Nanobody design against the Bacillota ribonuclease P protein component

The chosen site on the ribonuclease P protein component from Bacillota posed a problem of mixed chemistry. It combined flexible, positively charged lysines and arginines with aromatic rings, small nonpolar side chains and exposed backbone. A binder had to accommodate all of these while making up for the water it displaced.

Target sequence: MFELPRRRMLKRRNDFQRVYRKGRSLANRYFVLYVFESEELAGRVGFAAGKKLGCAVKRNRVKRLLRESYRLHQQELRPGVALLLVGRQAMLDVKCPVVEKAFISLGRKAGIFKKD

Starting nanobody (VHH) sequence: QVQLVESGGGMVQPGGSLRLSCAASGFTVKNANLHWVRRAPGKGPEWVSTIEFDTDLEYYADSVKGRFTISRDNAKNTLYLQMNSLKPEDTALYYCAKNPNPDSYGPTGIAYWGQGTQVTVSS

Predicted starting complex, target first:
């Protein structure tokens, strides 16, 4: 099932900051991935795009691309992690397949997927 | 050789303002992820604010959001922290800090620290 309900989001500002402040990070050309080992926040995910990426339409598009990539692969994620994905400037010029491949590649490097 | 030299600290009354500076050498602030971290008397480090190079996001601890502004001047190779509406609980030694490379993000990856500048807020 590829649904991503709102209850799985990092909704509270404090929870967002915990993942950012305490999580480890990896980056590729398109986005930064923060990974926080936490039973309390396990399965939660947040998406962000900075104001210098442009107007709200551009920022919302970046967040949508990240959300879609996460949504399609969420069943492959191991338990016990909370994630934050932050779009970089290169995301403005790409489409969903590029972001999805980048998510899988970076997620493997970060160790967020279930073992084979 | 990476160096971070903070300045602009001092004594101020509650409600006052200060602007902290962090002069950088050995790297370009334009291409760096940079932070302000503070240490109050008898307490451990508390992350205050971050400016990220490529995402251009600015992050603030809840305790300072709306009162503090992080910024940089790429021509002067300097990071700033504008602190307004200061409170006694803002009293601390304030450090400028840097991740080791542009692909290292967030406070957990900090590798370089300045010496700190003292901010004291008292009546």
């Amino acid at each position: 099932m590829f649904e991503l309900p709102r209850r799985r989001m990092l909704k509270r500002r404090n929870d967002f900051q915990r993942v950012y402040r305490k999580g480890r990070s990896l980056a590729n050309r398109y986005f930064v991935l923060y990974v926080f080992e936490s039973e309390e926040l396990a399965g939660r995910v947040g998406f962000a795009a900075g104001k210098k990426l442009g107007c709200a339409v551009k920022r919302n598009r970046v967040k949508r691309l990240l959300r879609e990539s996460y949504r399609l692969h969420q069943q492959e994620l191991r338990p016990g992690v909370a994630l934050l994905l932050v779009g970089r400037q290169a995301m403005l010029d790409v489409k969903c397949p590029v972001v999805e491949k980048a998510f899988i590649s970076l997620g493997r490097k970060a160790g967020i997927f279930k073992k084979d | 050789q990476v160096q971070l030299v903070e300045s602009g600290g001092g004594m101020v009354q509650p409600g006052g303002s200060l602007r902290l500076s962090c002069a950088a050498s050995g790297f370009t602030v334009k291409n760096a992820n940079l932070h302000w971290v503070r240490r109050a008397p008898g307490k451990g480090p508390e992350w205050v604010s971050t400016i990220e190079f490529d995402t251009d996001l600015e992050y603030y601890a809840d305790s300072v959001k709306g009162r503090f502004t992080i910024s940089r001047d790429n021509a002067k190779n300097t990071l700033y922290l504008q602190m307004n509406s200061l409170k006694p609980e803002d009293t601390a030694l304030y450090y400028c800090a840097k991740n080791p490379n542009p692909d290292s993000y967030g406070p957990t990856g900090i590798a370089y620290w300045g010496q700190g500048t003292q901010v004291t807020v008292s009546s």

Residues are numbered sequentially along each chain, without an antibody numbering scheme. However plausible, all structures and binding effects described here were computed, not measured. Each round made substitutions in the best design so far, called the reference, and was compared with it.

1. The substitution was E to I at position 52 of the binder's CDR2, where glutamate had hydrogen-bonded to target Y20 and Y34. Carrying it, the nanobody was predicted to bind more weakly than the reference, which was kept. No reliable pose emerged. A branched, nonpolar side chain may have been a poor neighbor for two tyrosine hydroxyls.

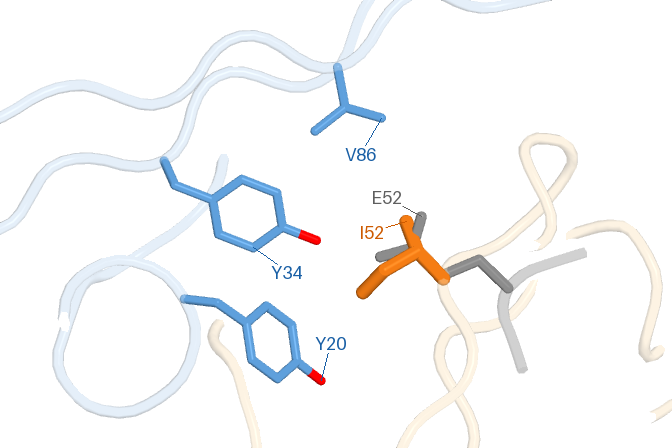
E to I at position 52 near target Y20, Y34 and V86, with the old side chain gray, the new one orange and target residues blue. In every panel, a dashed line is a polar contact in that particular model; only those that persist from model to model count as bonds in the text.

2. This round paired T to F at position 50 with D to W at position 56. The threonine had rested against target Y20 and the aspartate against target K52. Swapped into the reference, the pair did not appreciably alter predicted binding and was not retained. Binder F50 still met target Y20, while W56 spread over target G50, K52 and L53. The added contacts brought no evident benefit.

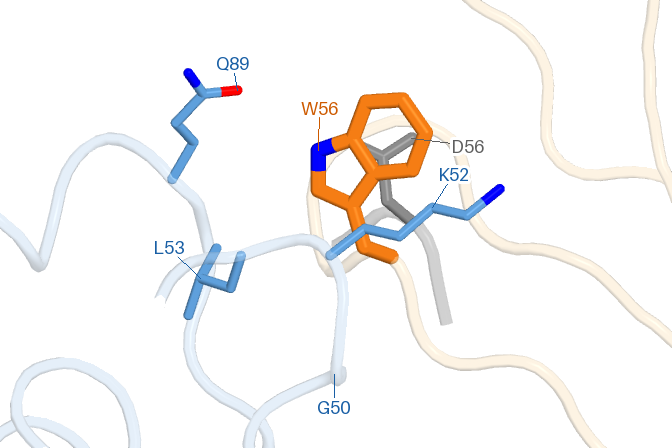
D to W at position 56, with target G50, K52, L53 and Q89.

3. The substitution L to F at position 57 replaced a CDR2 leucine lying against target G50 and V86. Our model suggested that it hindered recognition of the target, so leucine stayed. The variant could not be placed with confidence, though a rigid ring may have fitted this patch poorly.

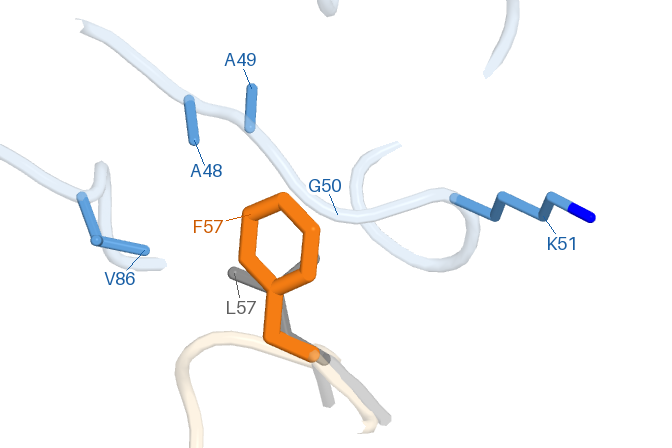
L to F at position 57, with target A48, A49, G50, K51 and V86.

4. In CDR3, T to V at position 108 replaced a threonine that touched target K22 and hydrogen-bonded to the backbone of target G23. Grafting it onto the reference left the modelled grip about the same, and it was not kept. Valine touched both residues without that bond, while binder F53 gained a backbone hydrogen bond to target K52. The hydroxyl therefore seemed dispensable.

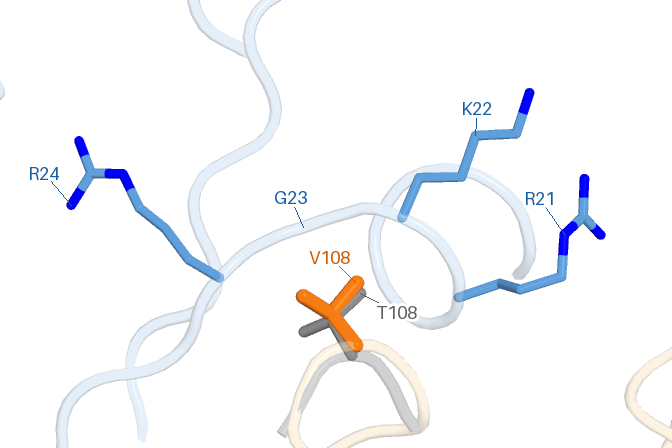
T to V at position 108, with target R21, K22, G23 and R24.

5. Four substitutions came together: E to I at position 58, P to E at position 102, D to E at position 103 and T to N at position 108. Binder E58 and P102 had made no steady contact, D103 had formed a salt bridge with target R88, and T108 had engaged target K22 and G23. Carrying all four, the nanobody was predicted to bind more strongly and became the reference. Binder I58 made no steady contact, E102 grazed target R88, E103 brushed target S25, L26 and A27, and N108 rested on target K22. These sparse contacts did not explain the gain, and no single substitution could be credited.

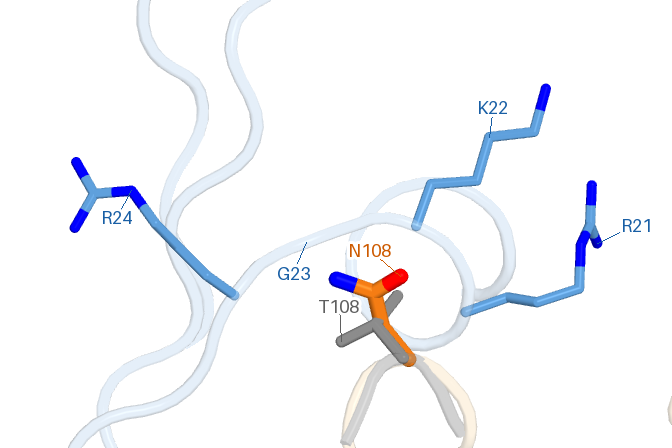
T to N at position 108, with target R21, K22, G23 and R24.

6. This round combined T to L at position 50, D to G at position 54, Y to F at position 59 and Y to D at position 105. Binder T50 had touched target Y20, D54 had paired with target R88, and Y59 had met target F16 and Y20. Binder Y105 had covered target A27, V32 and Y34 and hydrogen-bonded to target S25 and R88. Swapped into the reference, the set severely impaired predicted binding and was dropped. No dependable pose remained. Losing the broadly engaged ring at position 105 was a plausible but unisolated cause.

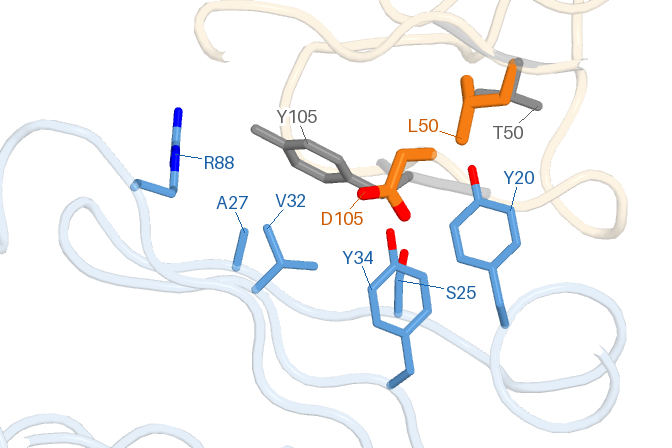
Y to D at position 105 and T to L at position 50, laid onto the earlier design's pose, with target Y20, A27, V32, Y34 and R88.

7. The substitutions were H to W at position 35, a CDR1 site without steady target contact, and E to Y at position 52, the hydrogen-bond partner of target Y20 and Y34. Our model suggested that the pair greatly hindered recognition, and the reference stood. The binding geometry was uncertain, but two larger rings could have crowded the target tyrosines.

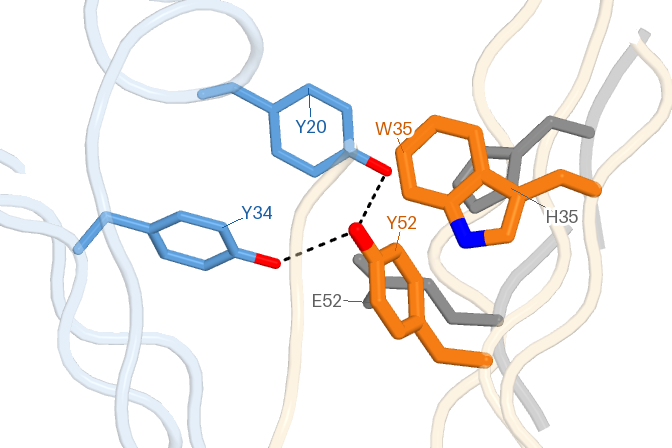
E to Y at position 52 and H to W at position 35, with target Y20 and Y34.

8. This round made L to R at position 57, S to I at position 104, G to R at position 106 and N to Y at position 108. Binder L57 had met target G50 and V86, and N108 target K22. Binder S104 had only grazed target S25, and G106 target Y20 and Y34. Grafting the set onto the reference greatly loosened its predicted grip, and it was discarded. No convincing pose was found. Two added arginines may have been repelled by this basic surface.

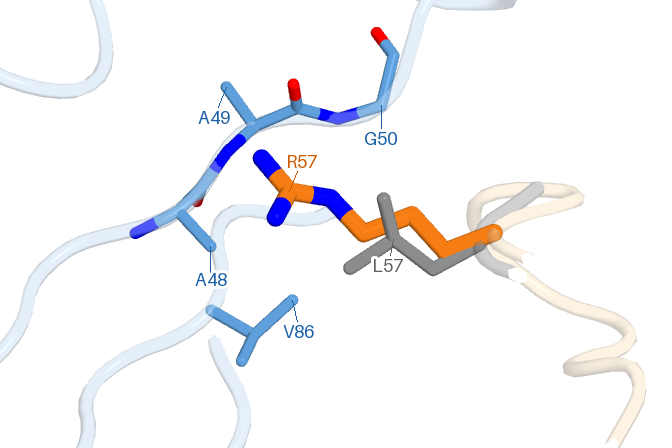
L to R at position 57, laid onto the earlier design's pose, with target A48, A49, G50 and V86.

9. The substitutions were T to S at position 55, L to S at position 57, Y to A at position 59 and N to Q at position 108. Between them, the three CDR2 residues had covered target F16, Y20, G50 and V86, while binder N108 touched target K22. Carrying these, the nanobody was expected to bind more weakly than the reference and was set aside. Its placement was unresolved. Trimming three side chains probably removed useful nonpolar surface.

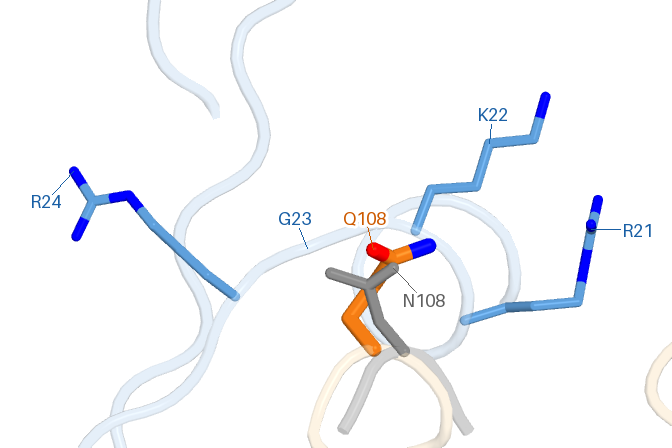
N to Q at position 108, with target R21, K22, G23 and R24.

10. The substitution T to Q at position 55 replaced a threonine resting on target V86. Swapped into the reference, it left computed binding essentially unaltered and was not adopted. Glutamine reached target L53 and hydrogen-bonded to the backbone of target G87, and binder D56 gained a salt bridge to target K52. Packing was lost at target V86 and R88, so gains and losses may have cancelled.

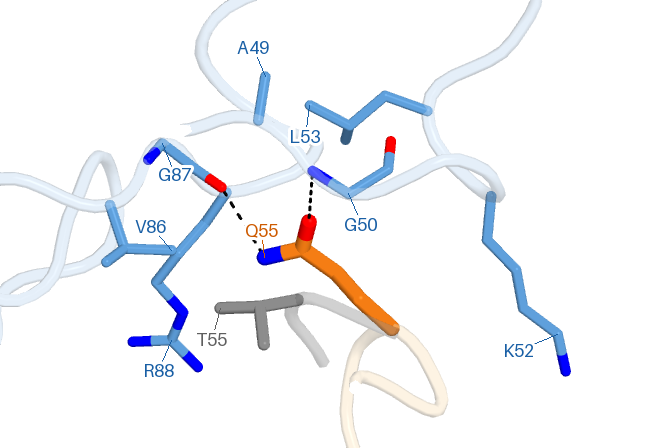
T to Q at position 55, with target K52, L53, V86, G87 and R88.

11. The substitution L to M at position 57 again replaced the leucine against target G50 and V86. Our model suggested that it greatly enhanced recognition, and the variant became the reference. Methionine kept both contacts and added target A48 and A49, while binder D54 gained contact with target Q89. A flexible, unbranched chain probably followed this patch of small residues better than branched leucine or rigid phenylalanine.

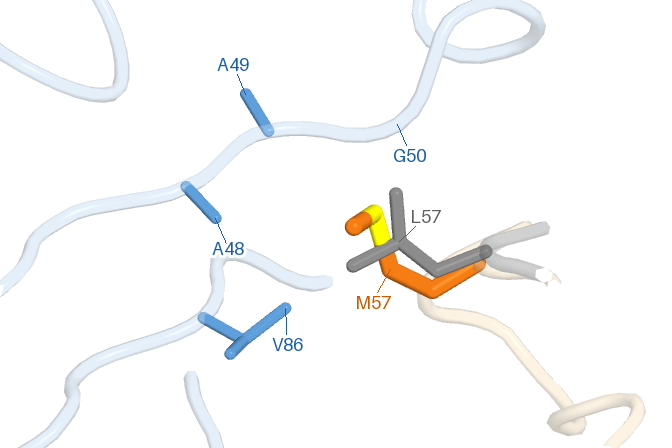
L to M at position 57, with target A48, A49, G50 and V86.

12. The substitution Y to K at position 59 replaced a tyrosine lying against target F16 and Y20. Grafting it onto the reference sharply loosened the predicted grip, so tyrosine stayed. Lysine touched the same two residues, and the contacts alone did not explain the loss. A charged, flexible chain was presumably a poor substitute for a flat ring among aromatic neighbors.

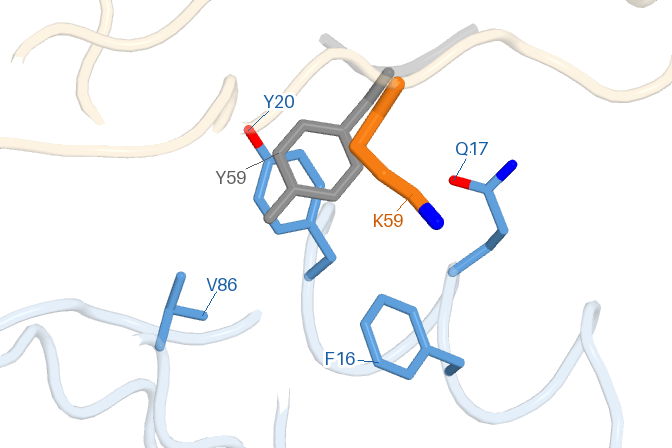
Y to K at position 59, with target F16, Q17, Y20 and V86.

13. This round paired H to K at position 35 with D to G at position 54. The histidine had grazed target Y20, while the aspartate had touched target Q89 and formed a salt bridge with target R88. Carrying both, the nanobody was predicted to bind more weakly, and the reference was kept. Binder K35 made no steady contact, and G54 only brushed target G87, R88 and Q89. Although binder E103 took over the salt bridge, lost packing and a more positive charge may have outweighed it.

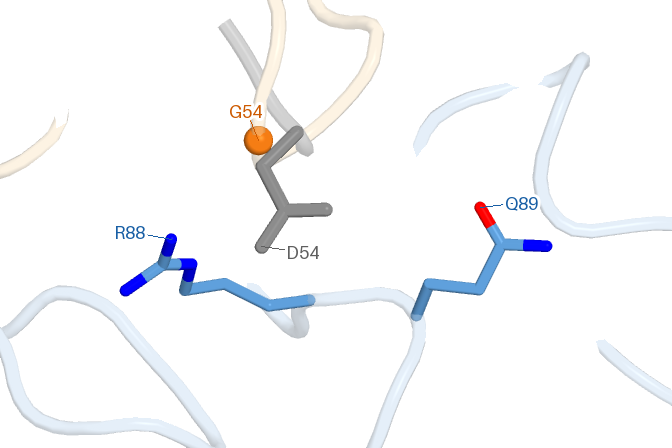
D to G at position 54, with target R88 and Q89.

14. The substitutions were T to L at position 55, which had touched target V86, and P to A at position 107, which had lain against target Y20 and R21. Swapped into the reference, they badly impaired modelled binding and were dropped. With no trustworthy pose, crowding by leucine and loss of proline's packing and stiffness both remained possible causes.

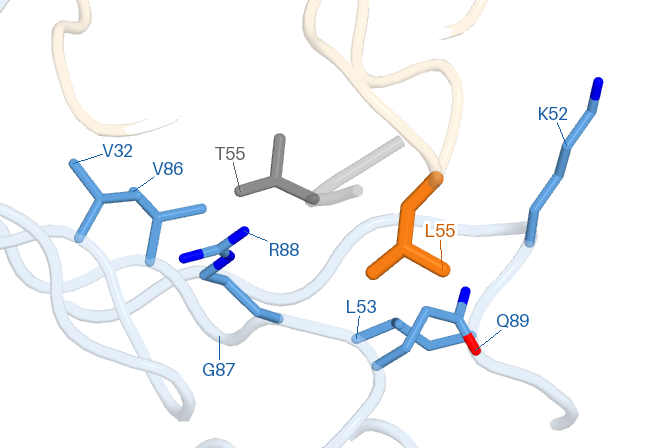
T to L at position 55, laid onto the earlier design's pose, with target V32, L53, V86, G87 and R88.

15. This round combined H to G at position 35, T to V at position 50, Y to V at position 59 and P to I at position 107. All four old residues had touched target Y20, the histidine only lightly. The tyrosine had also met target F16, and the proline target R21. Our model suggested that the set strongly hindered recognition, and it was not kept. No reliable complex emerged, perhaps because so much of the surface around target Y20 changed at once.

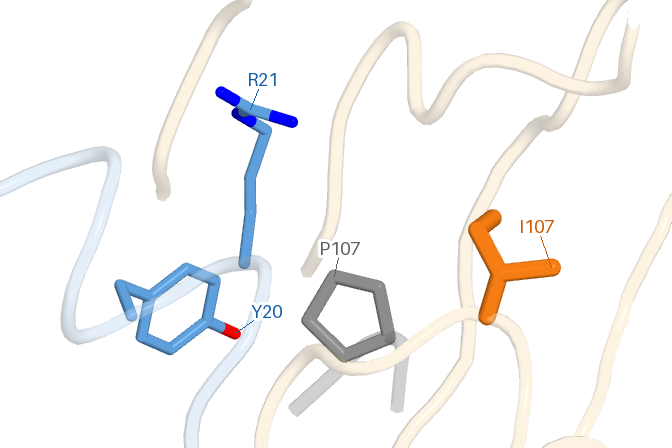
P to I at position 107, laid onto the earlier design's pose, with target Y20 and R21.

16. The substitutions were E to N at position 52 and D to G at position 56. The glutamate had hydrogen-bonded to target Y20 and Y34, and the aspartate had rested on target K52 and bonded to its backbone. Grafting the pair onto the reference left its predicted grip about the same, and the reference stood. Binder N52 only grazed target Y34 and G56 target K52, while F53 gained a backbone hydrogen bond to that lysine. Either the lost bonds mattered little or the changes offset each other.

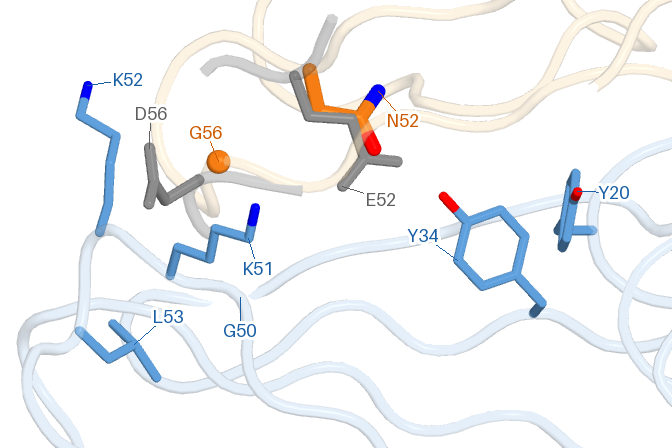
D to G at position 56 and E to N at position 52, with target Y20, Y34, G50, K51 and K52.

17. This round paired D to Y at position 54 with D to G at position 56. Binder D54 had touched target Q89 and formed a salt bridge with target R88, while D56 had engaged target K52. Carrying both, the nanobody was predicted to bind more strongly and became the reference. Binder Y54 lay against target R88, and backbone-to-backbone hydrogen bonds joined binder Y54, T55 and G56 to target Q89, G50 and K51, respectively. Glycine may have let the loop settle closer while the ring covered the arginine, but neither substitution was tested alone.

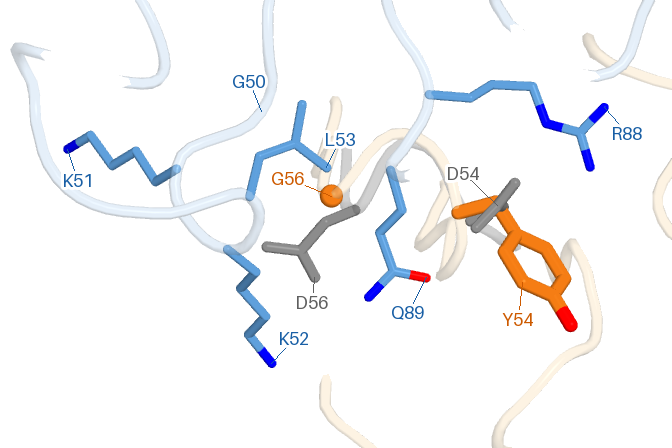
D to Y at position 54 and D to G at position 56, with target G50, K51, K52, R88 and Q89.

18. The substitutions were T to S at position 55 and G to T at position 56. The old residues had paired with the backbones of target G50 and K51, and the threonine had also touched target V86. Swapped into the reference, the pair impaired predicted binding and was dropped. Binder S55 made only glancing contacts, while T56 bonded to the backbone of target G50 and touched target K52, L53 and Q89. These apparently did not make up for the lost backbone pairing and methyl group.

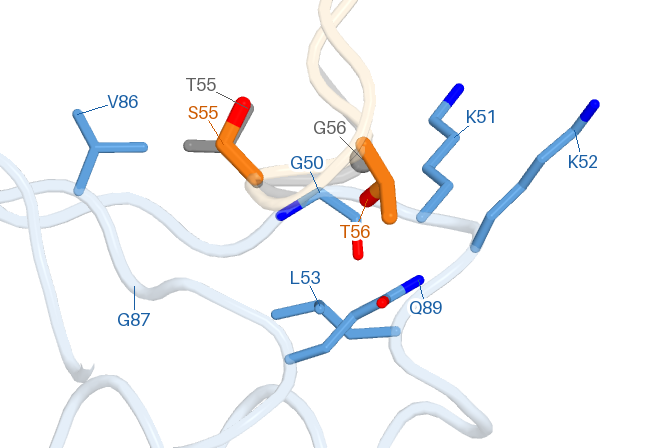
G to T at position 56 and T to S at position 55, with target G50, K51, K52, L53, V86 and Q89.

19. This round made G to D at position 56 and E to D at position 103. The glycine had paired with the backbone of target K51, and the glutamate had formed a salt bridge with target R88. Our model suggested that the pair hindered recognition, so the reference was kept. Binder D103 preserved the salt bridge, whereas D56 engaged target K52 instead of K51. The lost backbone pairing seemed the likelier cause, although the shorter acid at position 103 could have contributed.

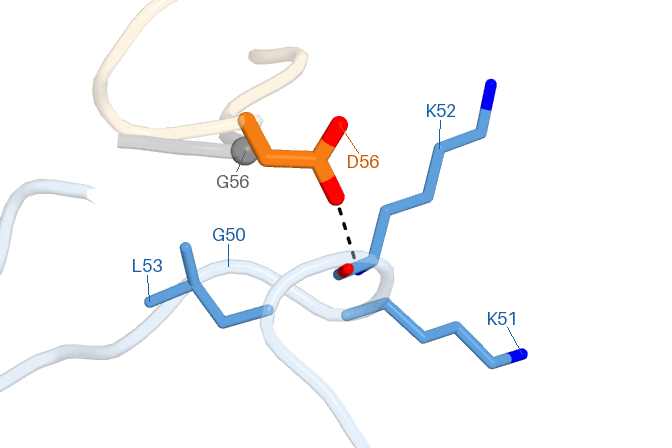
G to D at position 56, with target G50, K51, K52 and L53.

The best design overall came from round 17. It had a confidently modelled interface and was predicted to bind far better than the start. It carried I58, E102, E103 and N108 from round 5, M57 from round 11, and Y54 and G56 from round 17.

Final sequence: QVQLVESGGGMVQPGGSLRLSCAASGFTVKNANLHWVRRAPGKGPEWVSTIEFYTGMIYYADSVKGRFTISRDNAKNTLYLQMNSLKPEDTALYYCAKNPNEESYGPNGIAYWGQGTQVTVSS

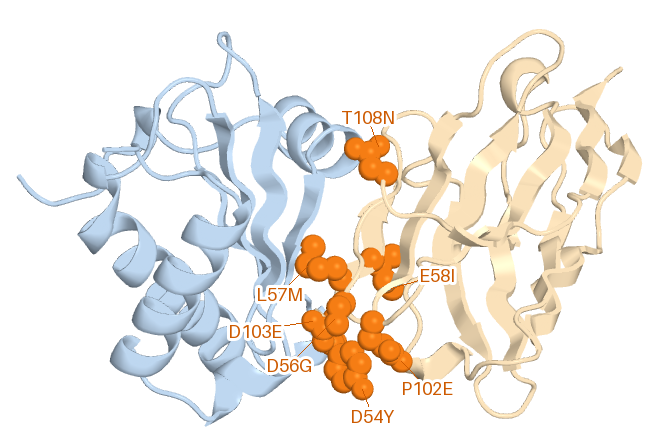
The whole final complex, with the target pale blue, the binder pale orange and side chains that differ from the start shown as orange spheres.

The predictions most clearly favored a flexible, nonpolar methionine at binder position 57, against target A48, A49, G50 and V86, and tyrosine over lysine at position 59. Target Y20 was surrounded by binder W47, T50, Y59 and P107, while binder Y105 covered target A27, V32 and Y34. Evidence from combined substitutions favored tyrosine, threonine and glycine at positions 54 to 56, where the binder's backbone paired with the target's. It also supported glutamate at position 103, facing target R88, and asparagine at position 108, beside the backbone of target R21 to G23.

The predictions disfavored isoleucine in place of the polar residue at position 52 and phenylalanine at position 57, as well as every combination that removed binder Y105 or P107. Every variant that added lysine or arginine also fared worse, yet two aspartates were replaced in a round that improved predicted binding. For this basic site, the predictions thus favored close nonpolar fit and backbone hydrogen bonds, with selectively placed acids and no added basic side chains.